Biochemist: The target is a YXWGXW repeat-containing protein from a Verrucomicrobiota bacterium: MLATLAASFFALTITPGRAQVFVRVAPPAPIVEPGPPRPPGPGYVWVAGHWHWNGYRWVWRHGHYVLRPRGRGEWVPAHYDRRPGGWVYVPGHWR

The starting binder is a nanobody, numbered sequentially along its chain: DVQLVESGGGLVQPGGSLRLSCAASESLSSISLMAWYRQGPGEQRELVAVIDSDGRTGYADSVKGRFTISRDNAKNMVYLLMSNLRPEDTAVYYCNRYGSEPWGQGTQVTVSS

Where do they meet?

Structural biologist: The structures are computed, so every effect on binding is a prediction rather than a measurement. The nanobody's CDR2 loop lies along a proline-rich target stretch, Pro27 to Val32. CDR1 meets target Tyr80, while CDR3 reaches target Ala48, Gly49 and Arg68. Each variant is compared with the parent, the best design so far.

Biochemist: What does Ser32Phe/Arg56Phe/Gly99Trp do to the binder?

Structural biologist: It ranks far lower. In the parent, Ser32 hydrogen-bonds to the backbone of target Tyr80, and Arg56 to that of target Pro27. Phenylalanine side chains can make neither bond. That may contribute, but the variant has no reliable placement on the target.

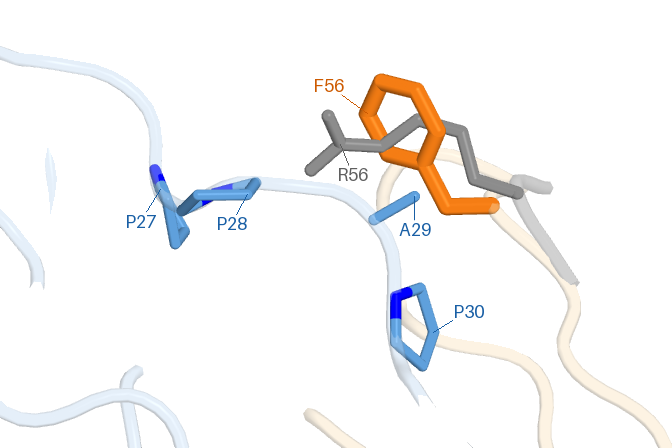
Arg56Phe is overlaid on the parent's pose, with the old side chain gray, the new one orange, and target Pro27 to Pro30 blue. Only one of the repeated predictions is pictured each time, with dashes for its possible hydrogen bonds; only those that persist from model to model count as bonds in the text.

Biochemist: And Ile31Phe/Leu33Ile/Tyr59Ser?

Structural biologist: That is predicted to be very damaging. In CDR1, Phe31 gains packing against target Asp81 and Arg82, but Ile33 keeps only target Tyr80, whereas leucine also reaches Pro30. Ser59, like the tyrosine, just grazes target Val32. Isoleucine's earlier branching may cost useful reach, though the swaps aren't separated.

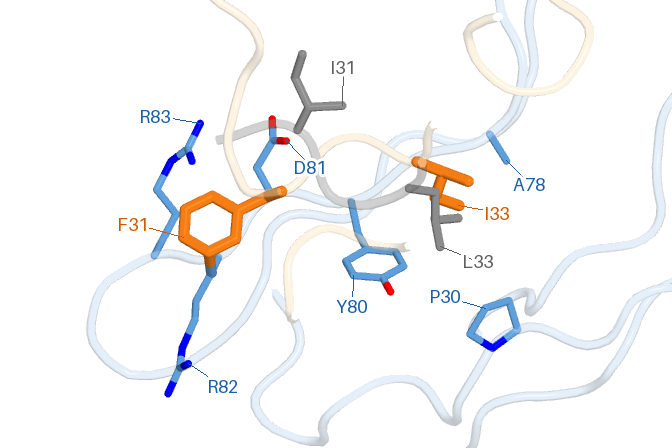
Leu33Ile and Ile31Phe are shown with target Pro30, Tyr80, Asp81 and Arg82.

Biochemist: How about Arg56Thr/Tyr98Ser?

Structural biologist: By the model, it is much less likely to bind. The parent's Tyr98, in CDR3, rests against target Ala48 and Gly49 and hydrogen-bonds to the latter's backbone. The new contacts are uncertain, but both replacements are probably too short to do the old jobs.

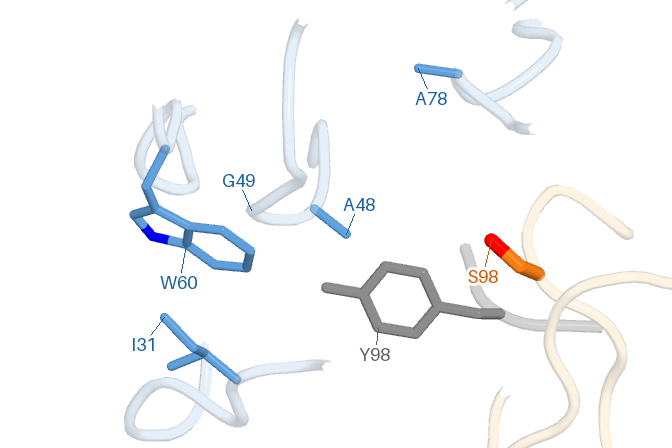
Tyr98Ser is overlaid on the parent's pose near target Ala48, Gly49 and Trp60.

Biochemist: What about Arg56Trp/Tyr98Glu at the same positions?

Structural biologist: The pair is predicted to destabilize the complex severely, and no dependable arrangement emerges. Tryptophan lacks arginine's flexible reach toward target Pro27, and glutamate puts a charge where a ring covers target Ala48. Either could be costly.

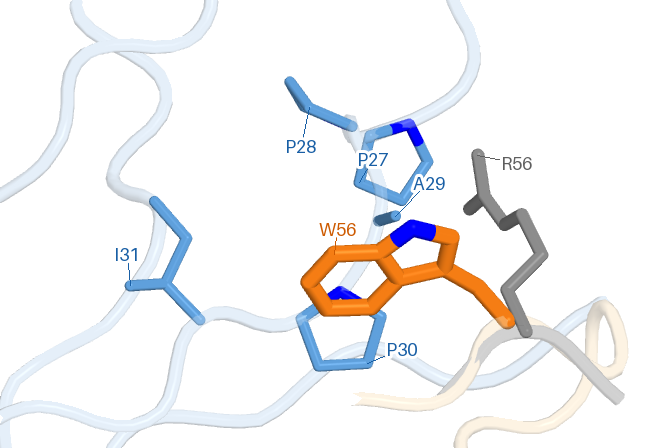
Arg56Trp is overlaid on the parent's pose beside target Pro27 to Ile31.

Biochemist: How does Ser53Thr/Arg56Ile/Gly99Phe fare?

Structural biologist: It ranks far lower, with its position unresolved. In the parent, Ser53 only brushes target Arg82, and Gly99 skims target Ala48 and Pro77. Phenylalanine might crowd that space, while isoleucine gives up Arg56's hydrogen-bonding group.

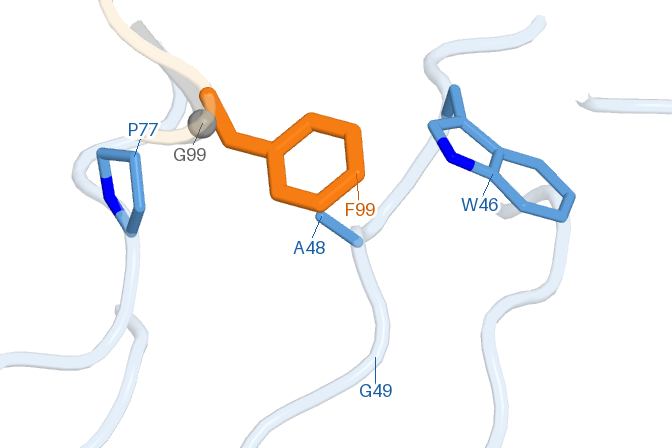
Gly99Phe is overlaid on the parent's pose near target Trp46, Ala48 and Pro77.

Biochemist: And Arg56Phe/Gly58Gln, both in CDR2?

Structural biologist: Binding becomes much less likely, by the model. The parent's Gly58 lightly touches target Pro30 and Val32, so glutamine may not fit, and the Arg56 side chain is gone too. There is no trustworthy geometry to distinguish these explanations.

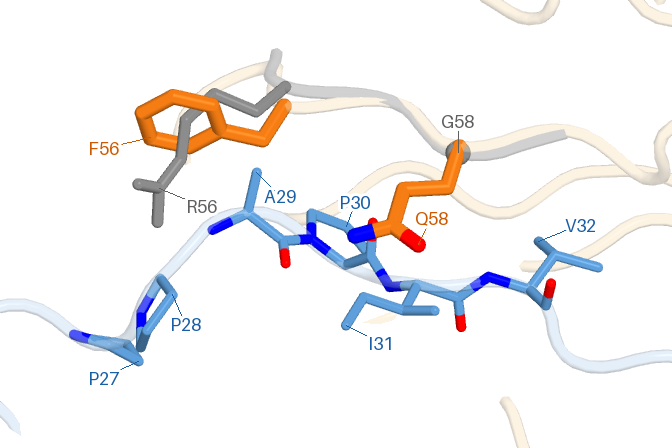
Arg56Phe and Gly58Gln are overlaid on the parent's pose along target Pro27 to Val32.

Biochemist: What happens with Leu33Val/Gly99Tyr?

Structural biologist: It ranks lower. The shorter Val33 holds target Tyr80 but loses Pro30. Tyr99 finds no consistent partner in place of glycine's faint contacts, and neighboring Tyr98 stops packing against target Ala48. The added ring seems to bring no compensation.

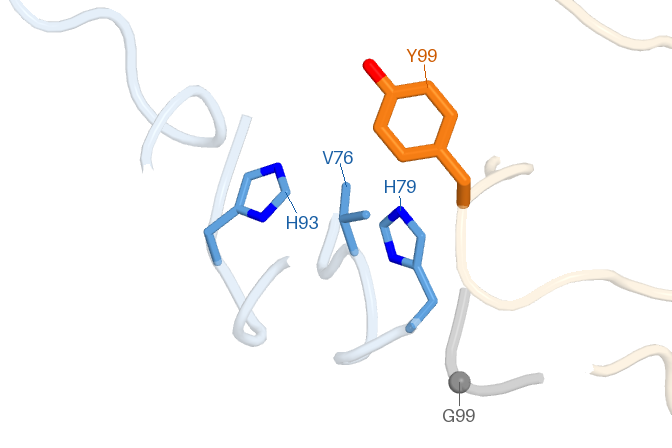
Gly99Tyr is shown near target Val76, His79 and His93, with the parent overlaid on the new pose.

Biochemist: What of Ser32Phe/Arg56Phe/Tyr59Val?

Structural biologist: The prediction is severe damage, without a settled binding mode. Valine replaces a tyrosine that scarcely meets target Val32. I suspect the phenylalanines more, since they remove the side chains bonding to target Tyr80 and Pro27.

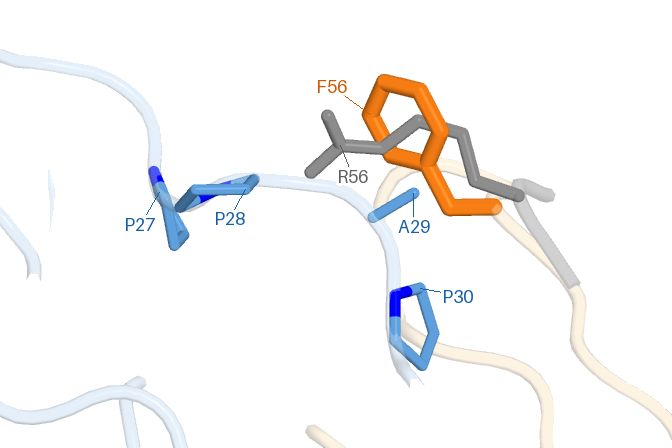
Arg56Phe is overlaid on the parent's pose next to target Pro27 to Pro30.

Biochemist: And Ser32Thr/Tyr59Lys/Glu101Asp?

Structural biologist: It ranks far lower and cannot be placed reliably. The parent's Glu101, in CDR3, forms a salt bridge with target Arg68, and aspartate may fall short. Threonine adds a methyl beside target Tyr80, and lysine brings charge near the nonpolar target Val32.

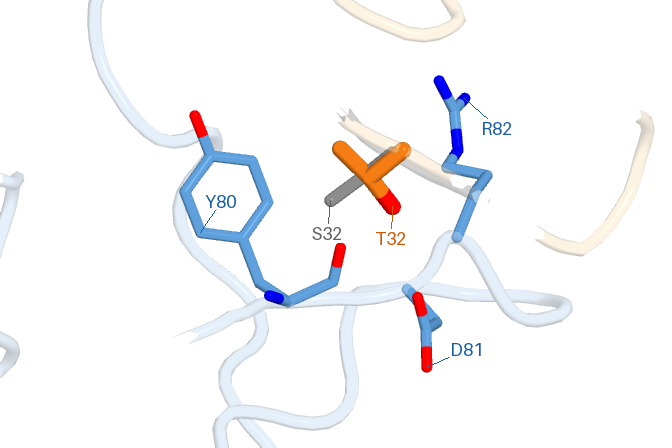
Ser32Thr is overlaid on the parent's pose beside target Tyr80, Asp81 and Arg82.

Biochemist: Where does Leu33Ser/Gly58Thr/Ser100Leu land?

Structural biologist: It is predicted to be strongly destabilizing. A small polar serine is unlikely to replace Leu33's packing against target Pro30 and Tyr80. The parent's Ser100 only skims target Pro77, and what Leu100 or Thr58 would touch is unclear.

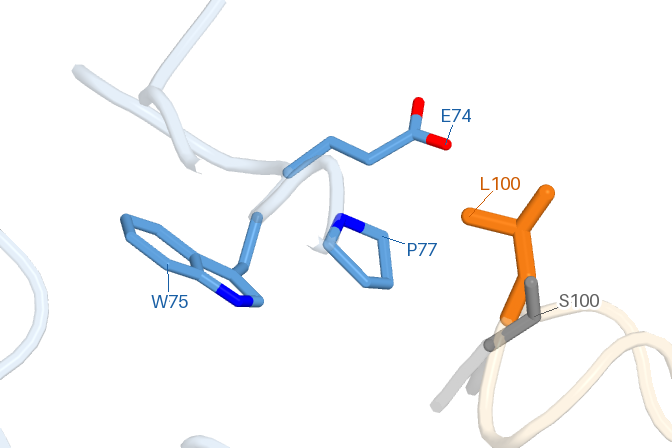
Ser100Leu is overlaid on the parent's pose near target Glu74, Trp75 and Pro77.

Biochemist: How about Ser32Glu/Tyr98Thr?

Structural biologist: The model makes it much less likely to bind and offers no firm orientation. Glutamate may be too long for serine's bond to target Tyr80, while threonine probably cannot cover target Ala48 and Gly49 as a ring does.

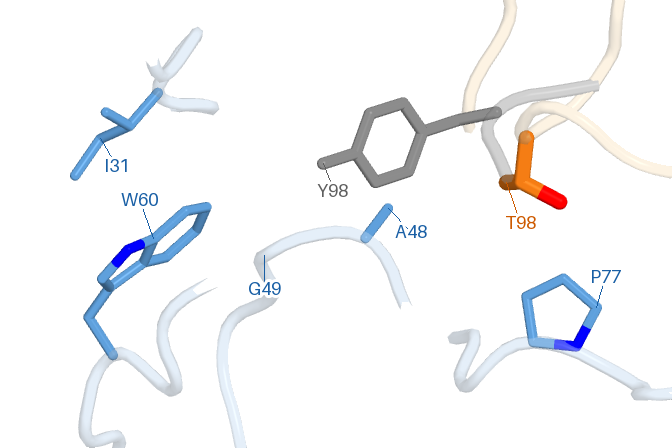
Tyr98Thr is overlaid on the parent's pose near target Ala48, Gly49 and Trp60.

Biochemist: And Gly58Leu/Ser100Thr?

Structural biologist: It ranks far lower. Both original residues touch the target only lightly and the new arrangement is uncertain, so contacts don't explain the drop. Perhaps glycine's small size lets CDR2 approach target Pro30 and Val32.

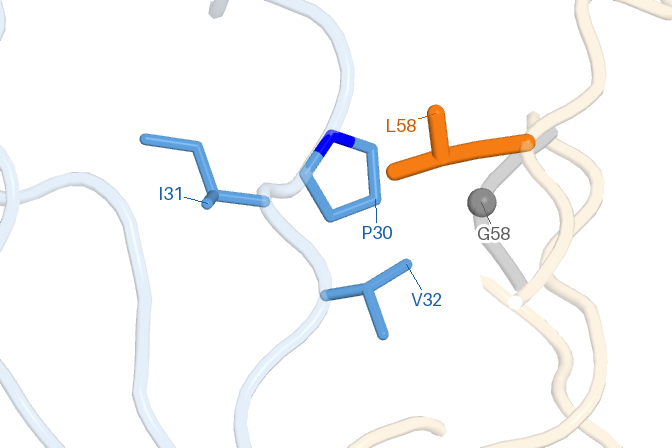
Gly58Leu is shown with target Pro30, Ile31 and Val32.

Biochemist: What does Leu33Trp/Ser100Pro/Glu101Asp do?

Structural biologist: It is predicted to be highly damaging, leaving no credible docking. Tryptophan could overfill leucine's place by target Pro30 and Tyr80, proline constrains the CDR3 backbone, and aspartate shortens the reach toward target Arg68.

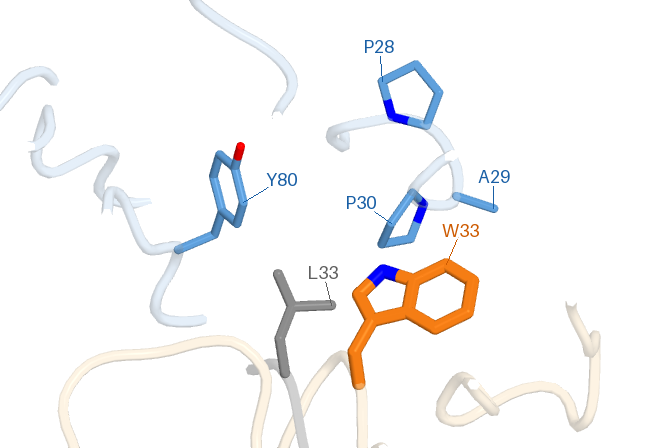
Leu33Trp is shown with target Pro28, Ala29, Pro30 and Tyr80.

Biochemist: What about Val50Phe/Tyr59Ile?

Structural biologist: Strong destabilization is predicted. The parent's Val50, in CDR2, sits against target Pro30, with Tyr59 just reaching target Val32. A phenyl ring might push the proline away, but the variant's placement is too uncertain to tell.

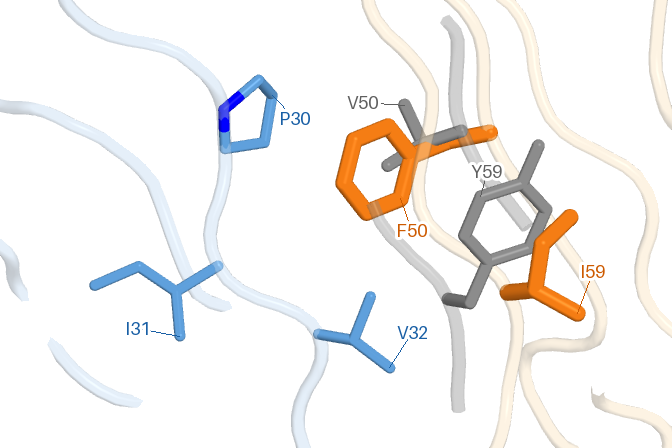
Val50Phe and Tyr59Ile are shown beside target Pro30 to Val32.

Biochemist: And Leu33Thr/Thr57Ser/Gly58Thr?

Structural biologist: It ranks far lower, with no well-defined interface. Thr33 offers less nonpolar surface than leucine for target Pro30 and Tyr80. The parent's Thr57 and Gly58 both graze that proline, so these swaps may disturb its surroundings together.

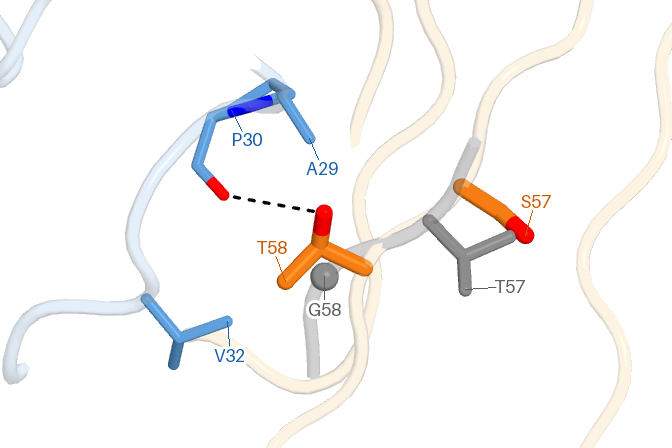
Gly58Thr and Thr57Ser are shown with target Ala29, Pro30 and Val32.

Biochemist: How does Ile31Phe/Tyr59Leu fare?

Structural biologist: It ranks higher and becomes the parent. The contacts don't explain why: binder position 31 still brushes target Asp81, and 59 still brushes target Val32. Binder Arg97 even comes close to the like-charged target Arg95. Ile31Phe also appears in the much lower-ranked Ile31Phe/Leu33Ile/Tyr59Ser, so the accompanying swaps evidently matter.

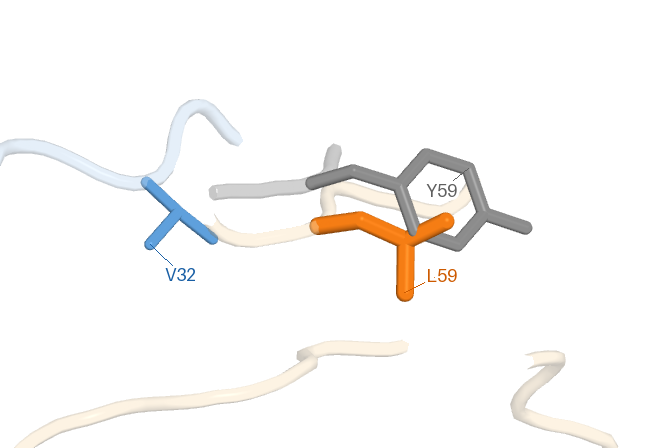
Tyr59Leu is shown beside target Val32.

Biochemist: What about Ser30Tyr/Phe31Tyr/Tyr98Phe?

Structural biologist: The combination is predicted to be advantageous and is carried forward. Without the hydroxyl, Phe98 loses the bond to target Gly49, but keeps packing against Ala48 and adds His50. Tyr30 extends serine's light contact with target Asp81 to Arg82 and Arg83, while Tyr31 still grazes Asp81.

Elsewhere, framework Gln44 gains packing against target Pro36, and binder Arg97 is no longer close to target Arg95, though binder Asp1 nears the like-charged target Glu74. Better overall packing may explain the gain, but no single swap can take credit.

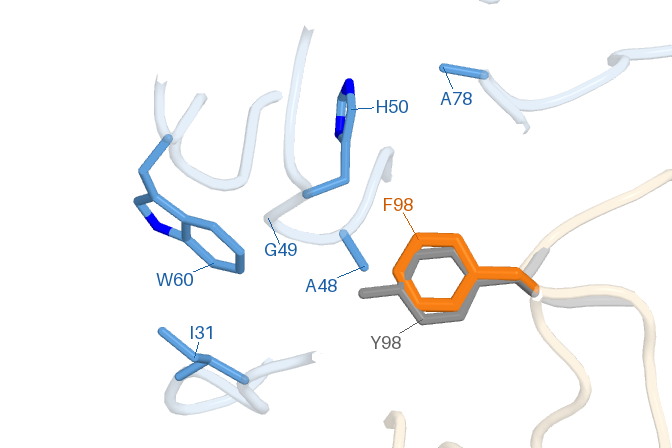
Tyr98Phe is shown with target Ala48, Gly49, His50 and Trp60.

Biochemist: And Val50Trp/Arg56Met?

Structural biologist: By the model, it is far less likely to bind, so the parent stays. No convincing complex emerges. Tryptophan may be too bulky for valine's place against target Pro30, and methionine cannot donate arginine's hydrogen bond to target Pro27.

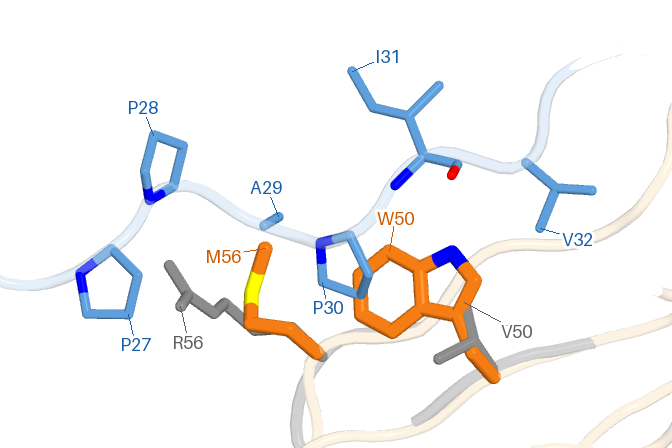
Arg56Met and Val50Trp are overlaid on the parent's pose along target Pro27 to Val32.

Biochemist: Which design ranks highest overall?

Structural biologist: The one carrying Ser30Tyr/Ile31Tyr/Tyr59Leu/Tyr98Phe relative to the start, whose interface is confidently predicted: DVQLVESGGGLVQPGGSLRLSCAASESLSYYSLMAWYRQGPGEQRELVAVIDSDGRTGLADSVKGRFTISRDNAKNMVYLLMSNLRPEDTAVYYCNRFGSEPWGQGTQVTVSS

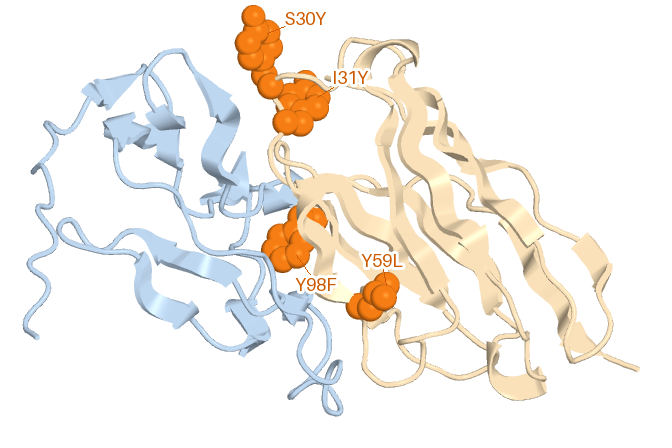
The final complex shows the target in pale blue and the binder in pale orange, with Ser30Tyr/Ile31Tyr/Tyr59Leu/Tyr98Phe as orange spheres.

Biochemist: So what does this target want from a binder?

Structural biologist: The predictions favor modest-sized side chains against its rings, supported by hydrogen bonds to its backbone. Binder Val50 and Asp52 meet target Pro30, framework Leu47 covers target Val32, and the long donor Arg56 reaches target Pro27. Small, polar Ser32 and aliphatic Leu33 hold target Tyr80.

In CDR3, they favor an aromatic ring at 98 against target Ala48 and His50, Ser100 against target Pro77, and Glu101 pairing with target Arg68 and bonding to Trp75. Framework Gln44 adds hydrogen bonds to target Pro36, Pro37 and Tyr65.

The room for change seems to lie mainly at lightly touching positions, with aromatics at binder 30 and 31 and leucine at 59. The predictions disfavor replacing binder Ser32, Leu33 or Arg56, shortening Glu101, removing the ring at 98, or enlarging Val50, Gly58, Gly99 or Ser100. All those swaps come in combinations, so each individual warning remains an inference.